Changing a nanobody against the transcriptional regulator WhiB

The target is WhiB, a transcriptional regulator from Actinomycetes, and the sequence used here may represent one domain of the protein.

Target sequence: MDWELAACRDHDPELFFPVTSLGPGSAQLAAAKAVCASCPIQRGCLQWAMDTGQEAGVWGGTSEDDRRAMRRASRVGTAAA

Starting nanobody, a VHH of 121 residues: QVQLQESGGGLVQAGGSLRLSCAASRSIVSINIINWYRQPPGMQRELVATIIRSGRTTYADSVKGRFTISRDRARNTVYLQMNSLKPEDTGVYYCNAIPLGGGNYPRGEYWGQGTQVTVSS

Backbone model:
């Protein structure tokens, strides 16, 4: 994983830790996701966050709630297989 | 480079308490994400608690209300207060530090050596 390519390098770190009470429609969350949308390592960043179980923050264009939903969907899919 | 050293593990009876410490070799203010993980016998390592630079904390559902992560910036130490311990809490507890660069990317991923916690019934 080449973290030196991350698009978020020049942004305020706090942008990527939105207050969770604002929900998925918040302007801060949307801004953080927009930065990640331009990131050349977006998919790898997301995979790292999923593999390490990161609870807090926006990683690879995903919020805490997004990743929880992804983990739940994966467990259901695995159990069905 | 961040060196982490855990301490405070041991044997305790169910219902008891322990406080784990994680001493860092550099200022914890520069470390954006600090985690406690645990590895139960024969199982995969699992995230237990997180504290981020702002002080916000998160916990695994299995420990909410019983465990508290905190930090002492003056002592460069992160704590895990474990109350109402259960045999299921038995495992090796690891401190983990993830300093971030600008934005939100890991500059590294550092682990302590682990401290054994054993909760007898």
């Amino acid at each position: 994983m080449d973290w030196e390519l991350a698009a978020c390098r020049d942004h305020d770190p706090e942008l990527f830790f939105p207050v969770t009470s604002l929900g998925p429609g918040s302007a801060q969350l949307a801004a953080a996701k927009a930065v990640c949308a331009s990131c050349p390592i977006q998919r790898g960043c997301l995979q790292w966050a999923m593999d390490t179980g990161q609870e807090a923050g926006v990683w690879g264009g995903t919020s805490e709630d997004d990743r929880r939903a992804m983990r739940r969907a994966s467990r259901v899919g695995t159990a069905a297989a | 480079q961040v060196q982490l050293q855990e301490s405070g593990g041991g044997l305790v009876q169910a219902g008891g308490s322990l406080r784990l410490s994680c001493a860092a070799s550099r200022s914890i203010v520069s470390i954006n994400i600090i985690n406690w993980y645990r590895q139960p016998p024969g199982m995969q390592r699992e995230l237990v608690a997180t504290i981020i630079r702002s002080g916000r904390t998160t916990y695994a559902d299995s420990v909410k209300g019983r465990f508290t992560i905190s930090r002492d910036r003056a002592r460069n130490t992160v704590y895990l207060q474990m109350n109402s311990l259960k045999p299921e809490d038995t495992g090796v507890y690891y401190c983990n530090a993830i300093p971030l660069g600008g934005g939100n990317y890991p500059r590294g991923e550092y682990w302590g050596q682990g401290t054994q916690v054993t909760v007898s019934s």

The site on the target spans helices and loops. It includes the aromatic residues Trp3, Phe16, Phe17, Trp48 and Trp59, a loop from Gly53 to Ala56, and charged residues such as Arg9, Glu64 and Arg68. Numbering runs sequentially along each chain and follows no antibody scheme.

Every structure and effect described here comes from computer prediction, and none is measured. Each variant is built on the best design so far, called the working design, and compared with it. Changes always refer to the binder. At the outset, the nanobody has no reliably predicted position on the target.

Here is what Gly102→Tyr/Asn104→Gly, both in CDR3, does to this binder: it lowers predicted affinity. One change adds a ring where there was no side chain, and the other removes an amide. Neither design docks convincingly, so contacts cannot explain the difference. The starting sequence remains the working design.

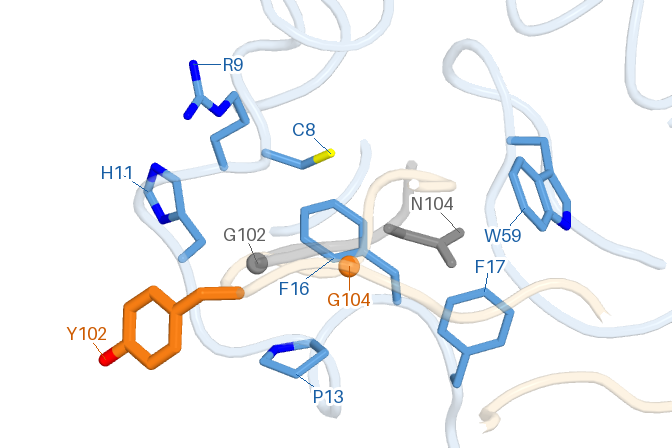
Gly102→Tyr/Asn104→Gly near target Cys8, Arg9, His11, Pro13, Phe16, Phe17 and Trp59, with old side chains in gray, new ones in orange and target residues in blue. Dashes in these pictures mark polar contacts in a single prediction; the text follows the consensus of the predictions, so the two can differ.

The CDR1 variant Asn35→Leu is predicted to be looser than the working design. A polar side chain becomes a hydrophobic one of similar size, but the binding mode stays uncertain and offers no structural reason. The change is dropped.

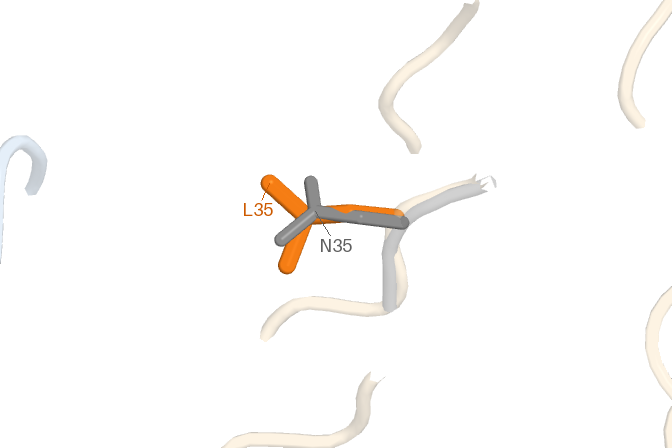
Asn35→Leu, with the old binder laid onto the new pose and no target residue close enough to draw.

Relative to the working design, Pro106→Phe in CDR3 is expected to bind worse. It gives up proline's backbone constraint for a large aromatic group, again with no dependable complex to interpret. Proline stays.

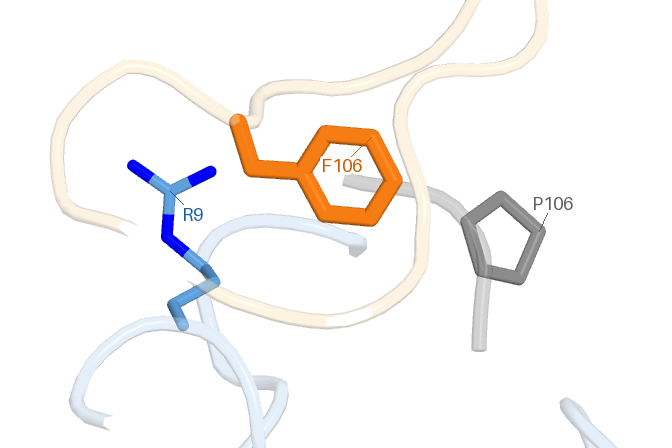
Pro106→Phe near target Arg9, with the old binder laid onto the new pose.

The predicted effect of Tyr105→Thr, in CDR3, is strongly beneficial. A well-defined complex now appears, with the threonine resting against target Trp3. A plausible reading is that tyrosine is too bulky here, while a short side chain lets the loop settle onto the target. This variant becomes the working design.

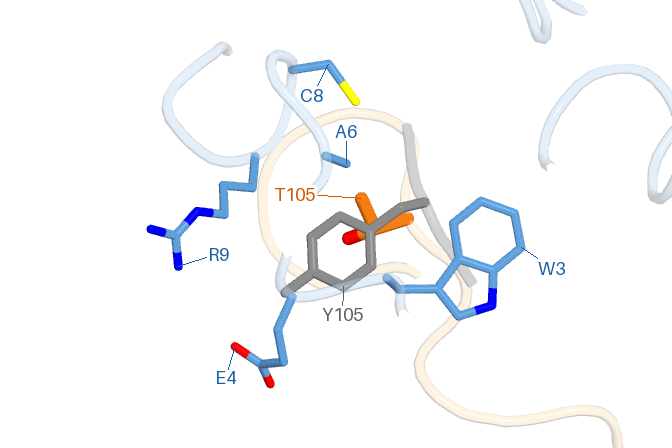
Tyr105→Thr with target Trp3, Glu4, Ala6, Cys8 and Arg9.

At the same position, Thr105→Ile lowers predicted affinity. Isoleucine keeps the contact with target Trp3 and also reaches Ala6, Cys8 and Arg9. Elsewhere, however, binder Glu109 loses both its hydrogen bond and its packing with target Trp48. The larger side chain may be nudging CDR3 out of place, a reminder that touching more residues need not mean a better fit. Threonine is retained.

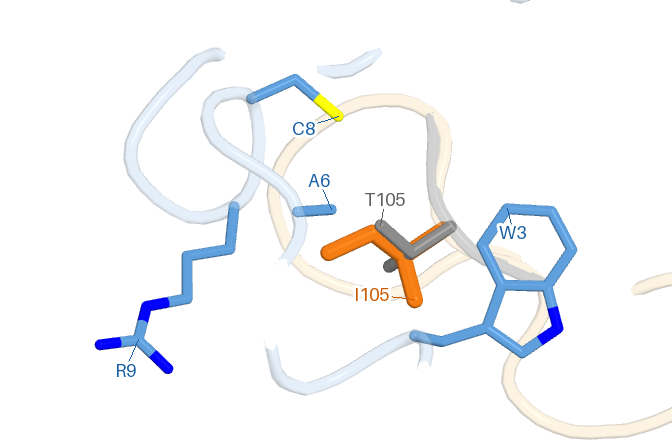
Thr105→Ile with target Trp3, Ala6, Cys8 and Arg9.

Ile33→Val, in CDR1, comes out far looser in the prediction. The isoleucine lies against target Phe17 and Trp59, and with valine the complex can no longer be placed with confidence. Valine is only one carbon shorter, which suggests that this aromatic surface needs the full reach of isoleucine. The change is discarded.

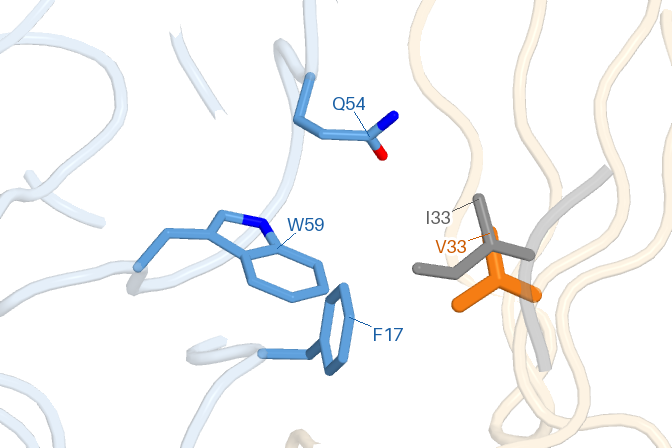
Ile33→Val with target Phe17, Gln54 and Trp59.

Compared with the working design, Thr58→Tyr in CDR2 is expected to bind better. Threonine only grazes target Glu55, Ala56 and Glu64, whereas tyrosine packs against them and forms a hydrogen bond to Glu64. A long ring with a hydroxyl at its tip seems well matched to this acidic patch, even though binder Leu47 loses contact with target Gly53. Tyr58 joins the working design.

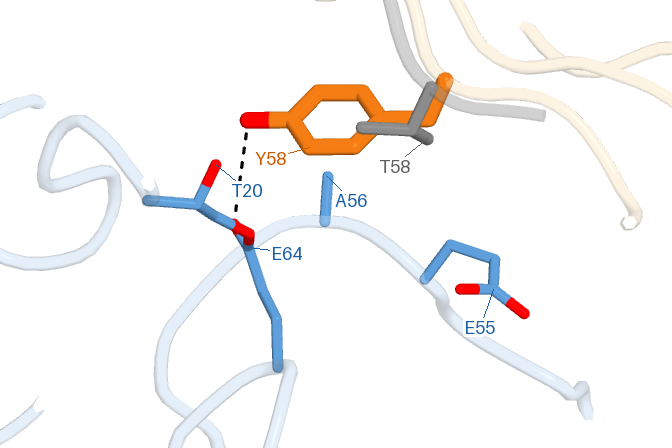
Thr58→Tyr with target Thr20, Glu55, Ala56 and Glu64.

For Arg56→Tyr/Thr105→Leu, in CDR2 and CDR3 respectively, the computed effect on affinity is strongly detrimental. In the working design, binder Arg56 lies against target Phe17 and hydrogen bonds to its backbone, while Thr105 meets target Trp3. The variant has no reliable binding mode. Losing the arginine's hydrogen bond or crowding position 105 could each be responsible, and neither change is kept.

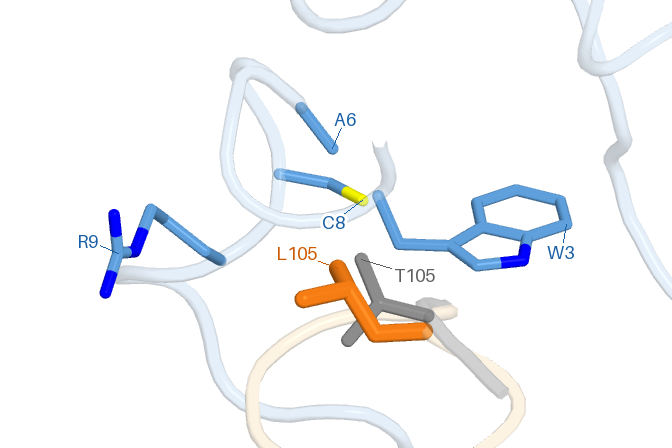
Thr105→Leu, one of this variant's changes, with target Trp3, Ala6, Cys8 and Arg9.

Back in CDR2, Tyr58→Phe reduces predicted affinity. The ring still covers target Glu55, Ala56 and Glu64, but without the hydroxyl it cannot hydrogen bond to Glu64. Binder Glu109 also loses its interactions with target Trp48. The comparison suggests that tyrosine's polar tip contributes something beyond the ring's packing, and Tyr58 stays.

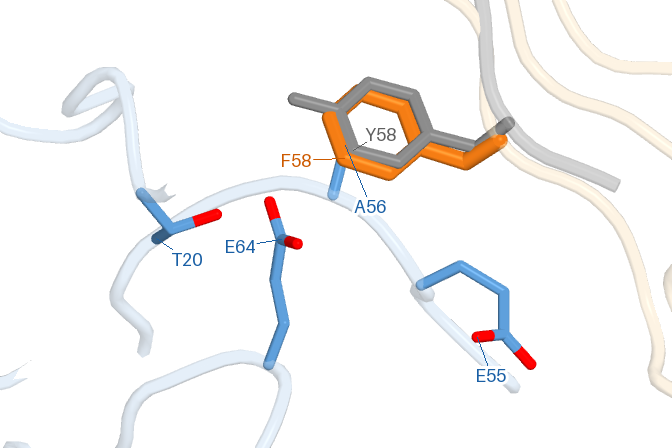
Tyr58→Phe with target Thr20, Glu55, Ala56 and Glu64.

The CDR3 variant Ile98→Pro is modelled as looser than the working design. Isoleucine contacts target Trp48, and proline contacts both Trp48 and Trp59, but the whole binder shifts. Binder Asn32, Pro99 and Leu100 gain packing on target Pro13, Trp3 and Phe16, respectively. In the framework, binder Tyr37 loses its hydrogen bond to target Gln54, and binder Asp61 loses its salt bridge to target Arg68. Those losses apparently outweigh both the new packing and the relief of moving binder Lys64 away from the like-charged Arg68. Isoleucine is kept.

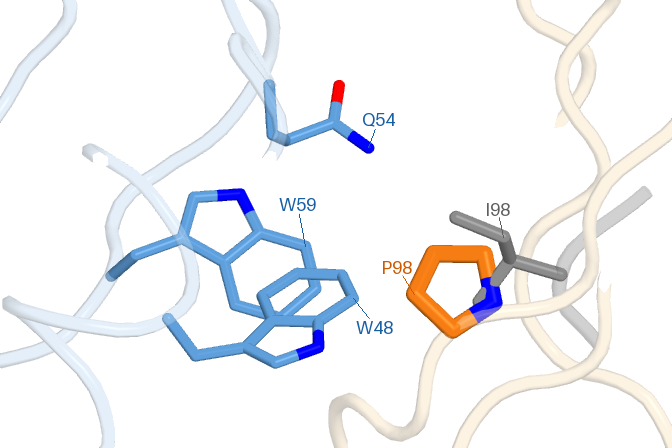
Ile98→Pro with target Trp48, Gln54 and Trp59.

Relative to the working design, the CDR2 pair Arg53→Phe/Tyr59→Ser is predicted to bind worse. Binder Arg53 only brushes target Glu14, while phenylalanine packs against Glu14 and Phe17. Binder Tyr59 lightly touches target Arg68, and serine makes no consistent contact. Removing a positive charge near a glutamate might cost something, as might losing the tyrosine, but the contacts do not settle the matter. Both changes are set aside.

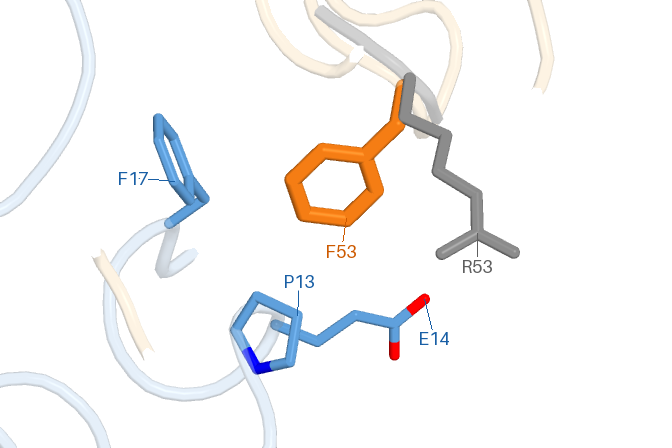
Arg53→Phe, one of this variant's changes, with target Pro13, Glu14 and Phe17.

The expected effect of Ile98→Leu/Asn104→Gly, both in CDR3, is a large loss of affinity. Beforehand, binder Ile98 rests on target Trp48, and Asn104 sits against target Phe16, Phe17 and Trp59 while hydrogen bonding to the backbone of Val58. Afterward, the docking is uncertain. Glycine would leave that aromatic cluster unfilled and make the loop more flexible, but it is never tested alone, and leucine's different branching could also matter. The working design stands.

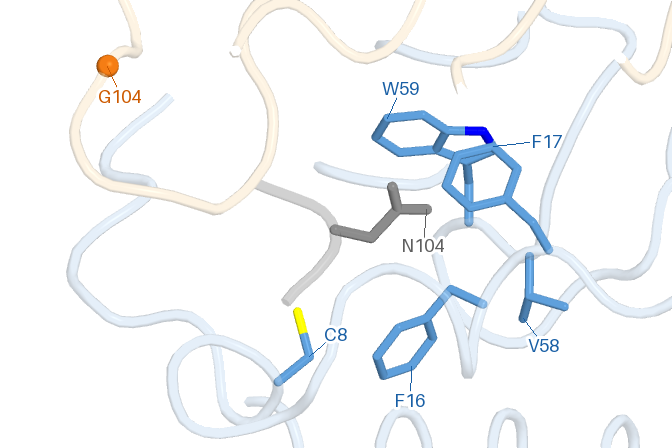
Asn104→Gly with target Cys8, Phe16, Phe17, Val58 and Trp59, the variant laid onto the earlier design's pose.

Combining CDR1 and CDR3 changes, Asn32→Glu/Pro106→Thr sharply lowers predicted affinity. Binder Asn32 makes only glancing contact with target Pro13, whereas Pro106 nestles against target Trp3, Trp48 and Trp59. No trustworthy complex survives the changes. Proline rings pack well on tryptophans, making that loss the likelier cause, although the new negative charge at position 32 cannot be excluded. Neither is carried forward.

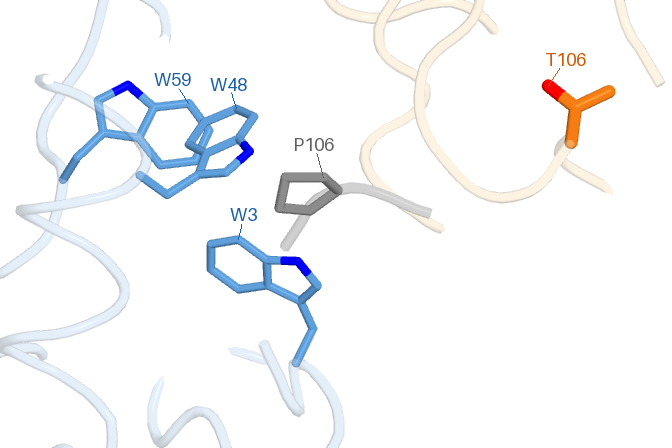
Pro106→Thr with target Trp3, Trp48 and Trp59, the variant laid onto the earlier design's pose.

Thr105→Asn, in CDR3, is predicted to be much looser than the working design. Threonine's contact with target Trp3 gives way to a complex with no settled arrangement. Asparagine is a little larger and more polar, and it lacks a methyl group to lay against the tryptophan, so it may fit this spot poorly in both shape and chemistry. It is not adopted.

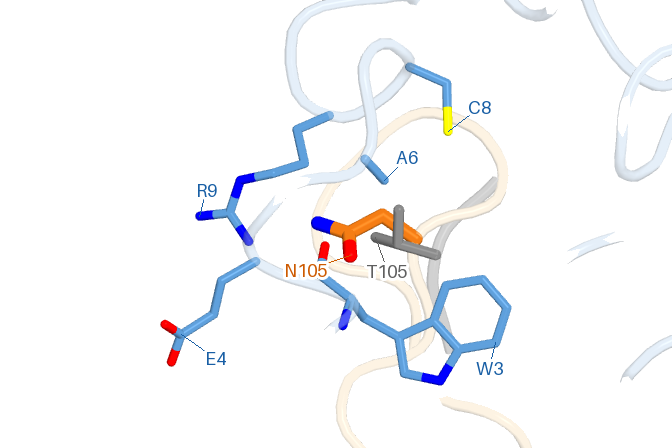
Thr105→Asn with target Trp3, Glu4, Ala6, Cys8 and Arg9.

Against the working design, Asn104→Ile in CDR3 is expected to bind better. Isoleucine lies against the same target rings as asparagine, Phe16, Phe17 and Trp59, but gives up the hydrogen bond to the target's Val58 backbone. Binder Thr105 gains contact with target Arg9, and binder Ile98 leaves target Trp48. The likely lesson is that a hydrophobic side chain suits these aromatic surroundings well enough to repay a lost hydrogen bond. Ile104 enters the working design.

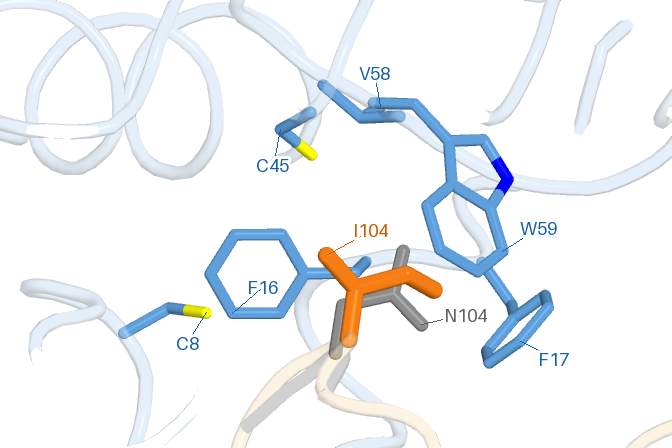
Asn104→Ile with target Cys8, Phe16, Phe17, Cys45, Val58 and Trp59.

The modelled effect of Asn35→Tyr, in CDR1, is strongly detrimental. Asparagine scarcely reaches target Gln54, while tyrosine presses against target Phe17 and Trp59, and the binder moves. Binder Ile33 loses target Trp59, and binder Tyr37 loses its hydrogen bonds to target Gln54 and the Thr52 backbone. Tyr37 instead packs and hydrogen bonds with target Trp48, and binder Asn32 gains packing on target Pro13. The new ring seems to displace a better arrangement. Since leucine also fared worse here, though without an interpretable complex, the small polar side chain may simply suit this position. Asn35 remains.

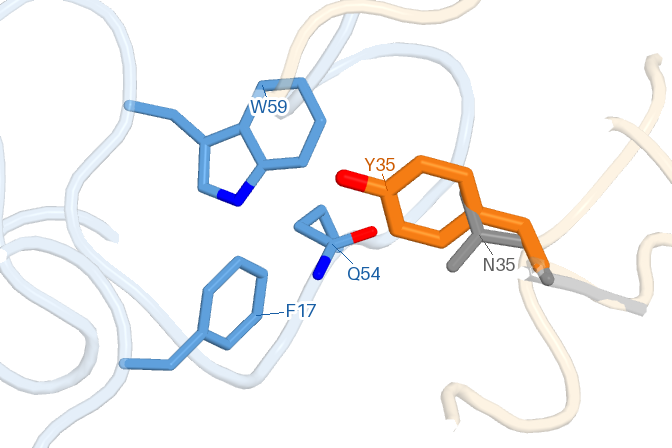
Asn35→Tyr with target Phe17, Gln54 and Trp59, the old binder laid onto the new pose.

Within CDR3, Pro99→Glu/Thr105→Ala raises predicted affinity. Neither proline nor glutamate at position 99 holds a consistent contact with the target. At position 105, alanine keeps threonine's contact with target Trp3 and gives up the one with Arg9. Binder Leu100 gains packing on target Pro13, while Pro106 loses target Trp48. Alanine fits the apparent preference for a small residue at 105, but replacing a proline could also let the loop adjust, so the gain belongs to the pair. Both changes are kept.

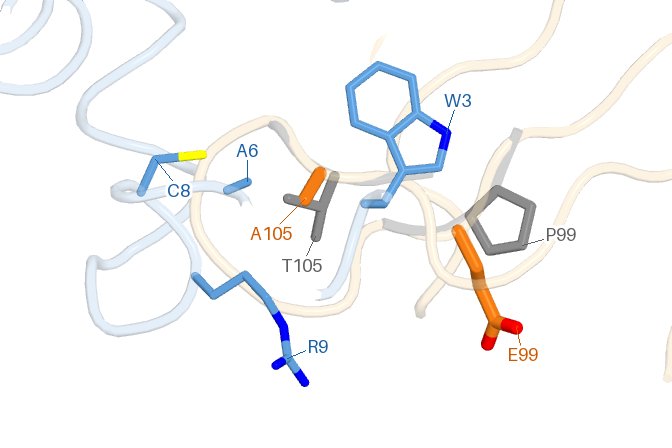
Pro99→Glu/Thr105→Ala with target Trp3, Ala6, Cys8 and Arg9.

The best design overall is therefore Thr58→Tyr/Pro99→Glu/Asn104→Ile/Tyr105→Ala relative to the start. It is predicted to bind far better than the starting nanobody, and its interface is modelled with confidence.

Final sequence: QVQLQESGGGLVQAGGSLRLSCAASRSIVSINIINWYRQPPGMQRELVATIIRSGRTYYADSVKGRFTISRDRARNTVYLQMNSLKPEDTGVYYCNAIELGGGIAPRGEYWGQGTQVTVSS

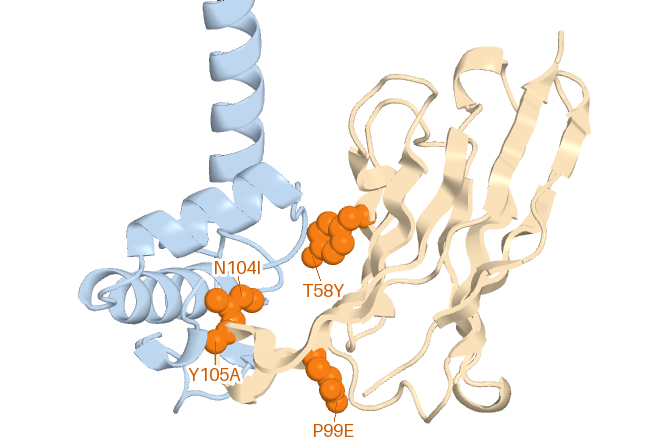
The whole final complex, with the target in pale blue, the binder in pale orange and side chains that differ from the start as orange spheres.

For this target, the predictions favor close hydrophobic coverage of Phe16, Phe17 and Trp59. Binder Ile104 meets all three, Ile33 covers Phe17 and Trp59, and Ile52 and Leu100 add packing on Phe17. Beside target Trp3, they favor a small residue at binder position 105, threonine or, together with Glu99, alanine. Binder Pro106 follows it, lying against target Trp3 and Trp59, while binder Gly103 makes backbone hydrogen bonds with target Cys8 and His11.

Around that core, the predictions favor specific polar partners. Binder Tyr58 offers a ring and a hydroxyl to target Glu64, and binder Arg56 forms a salt bridge with the same glutamate while hydrogen bonding to the target backbone at Phe17 and Pro18. In the framework, Tyr37 hydrogen bonds to target Thr52 and Gln54, Leu47 rests on target Glu55, and Asp61 pairs with target Arg68, although binder Lys64 remains close to that like charge.

The predictions disfavor anything larger than threonine at binder position 105, shortening Ile33, removing the hydroxyl of Tyr58, and placing leucine or tyrosine at 35 or proline at 98. Variants that replace Arg56 or Pro106, or put glycine at 104, also fare worse, though mostly alongside other changes. Throughout, extra packing tends to be favored only when the binder keeps its position and its framework hydrogen bonds.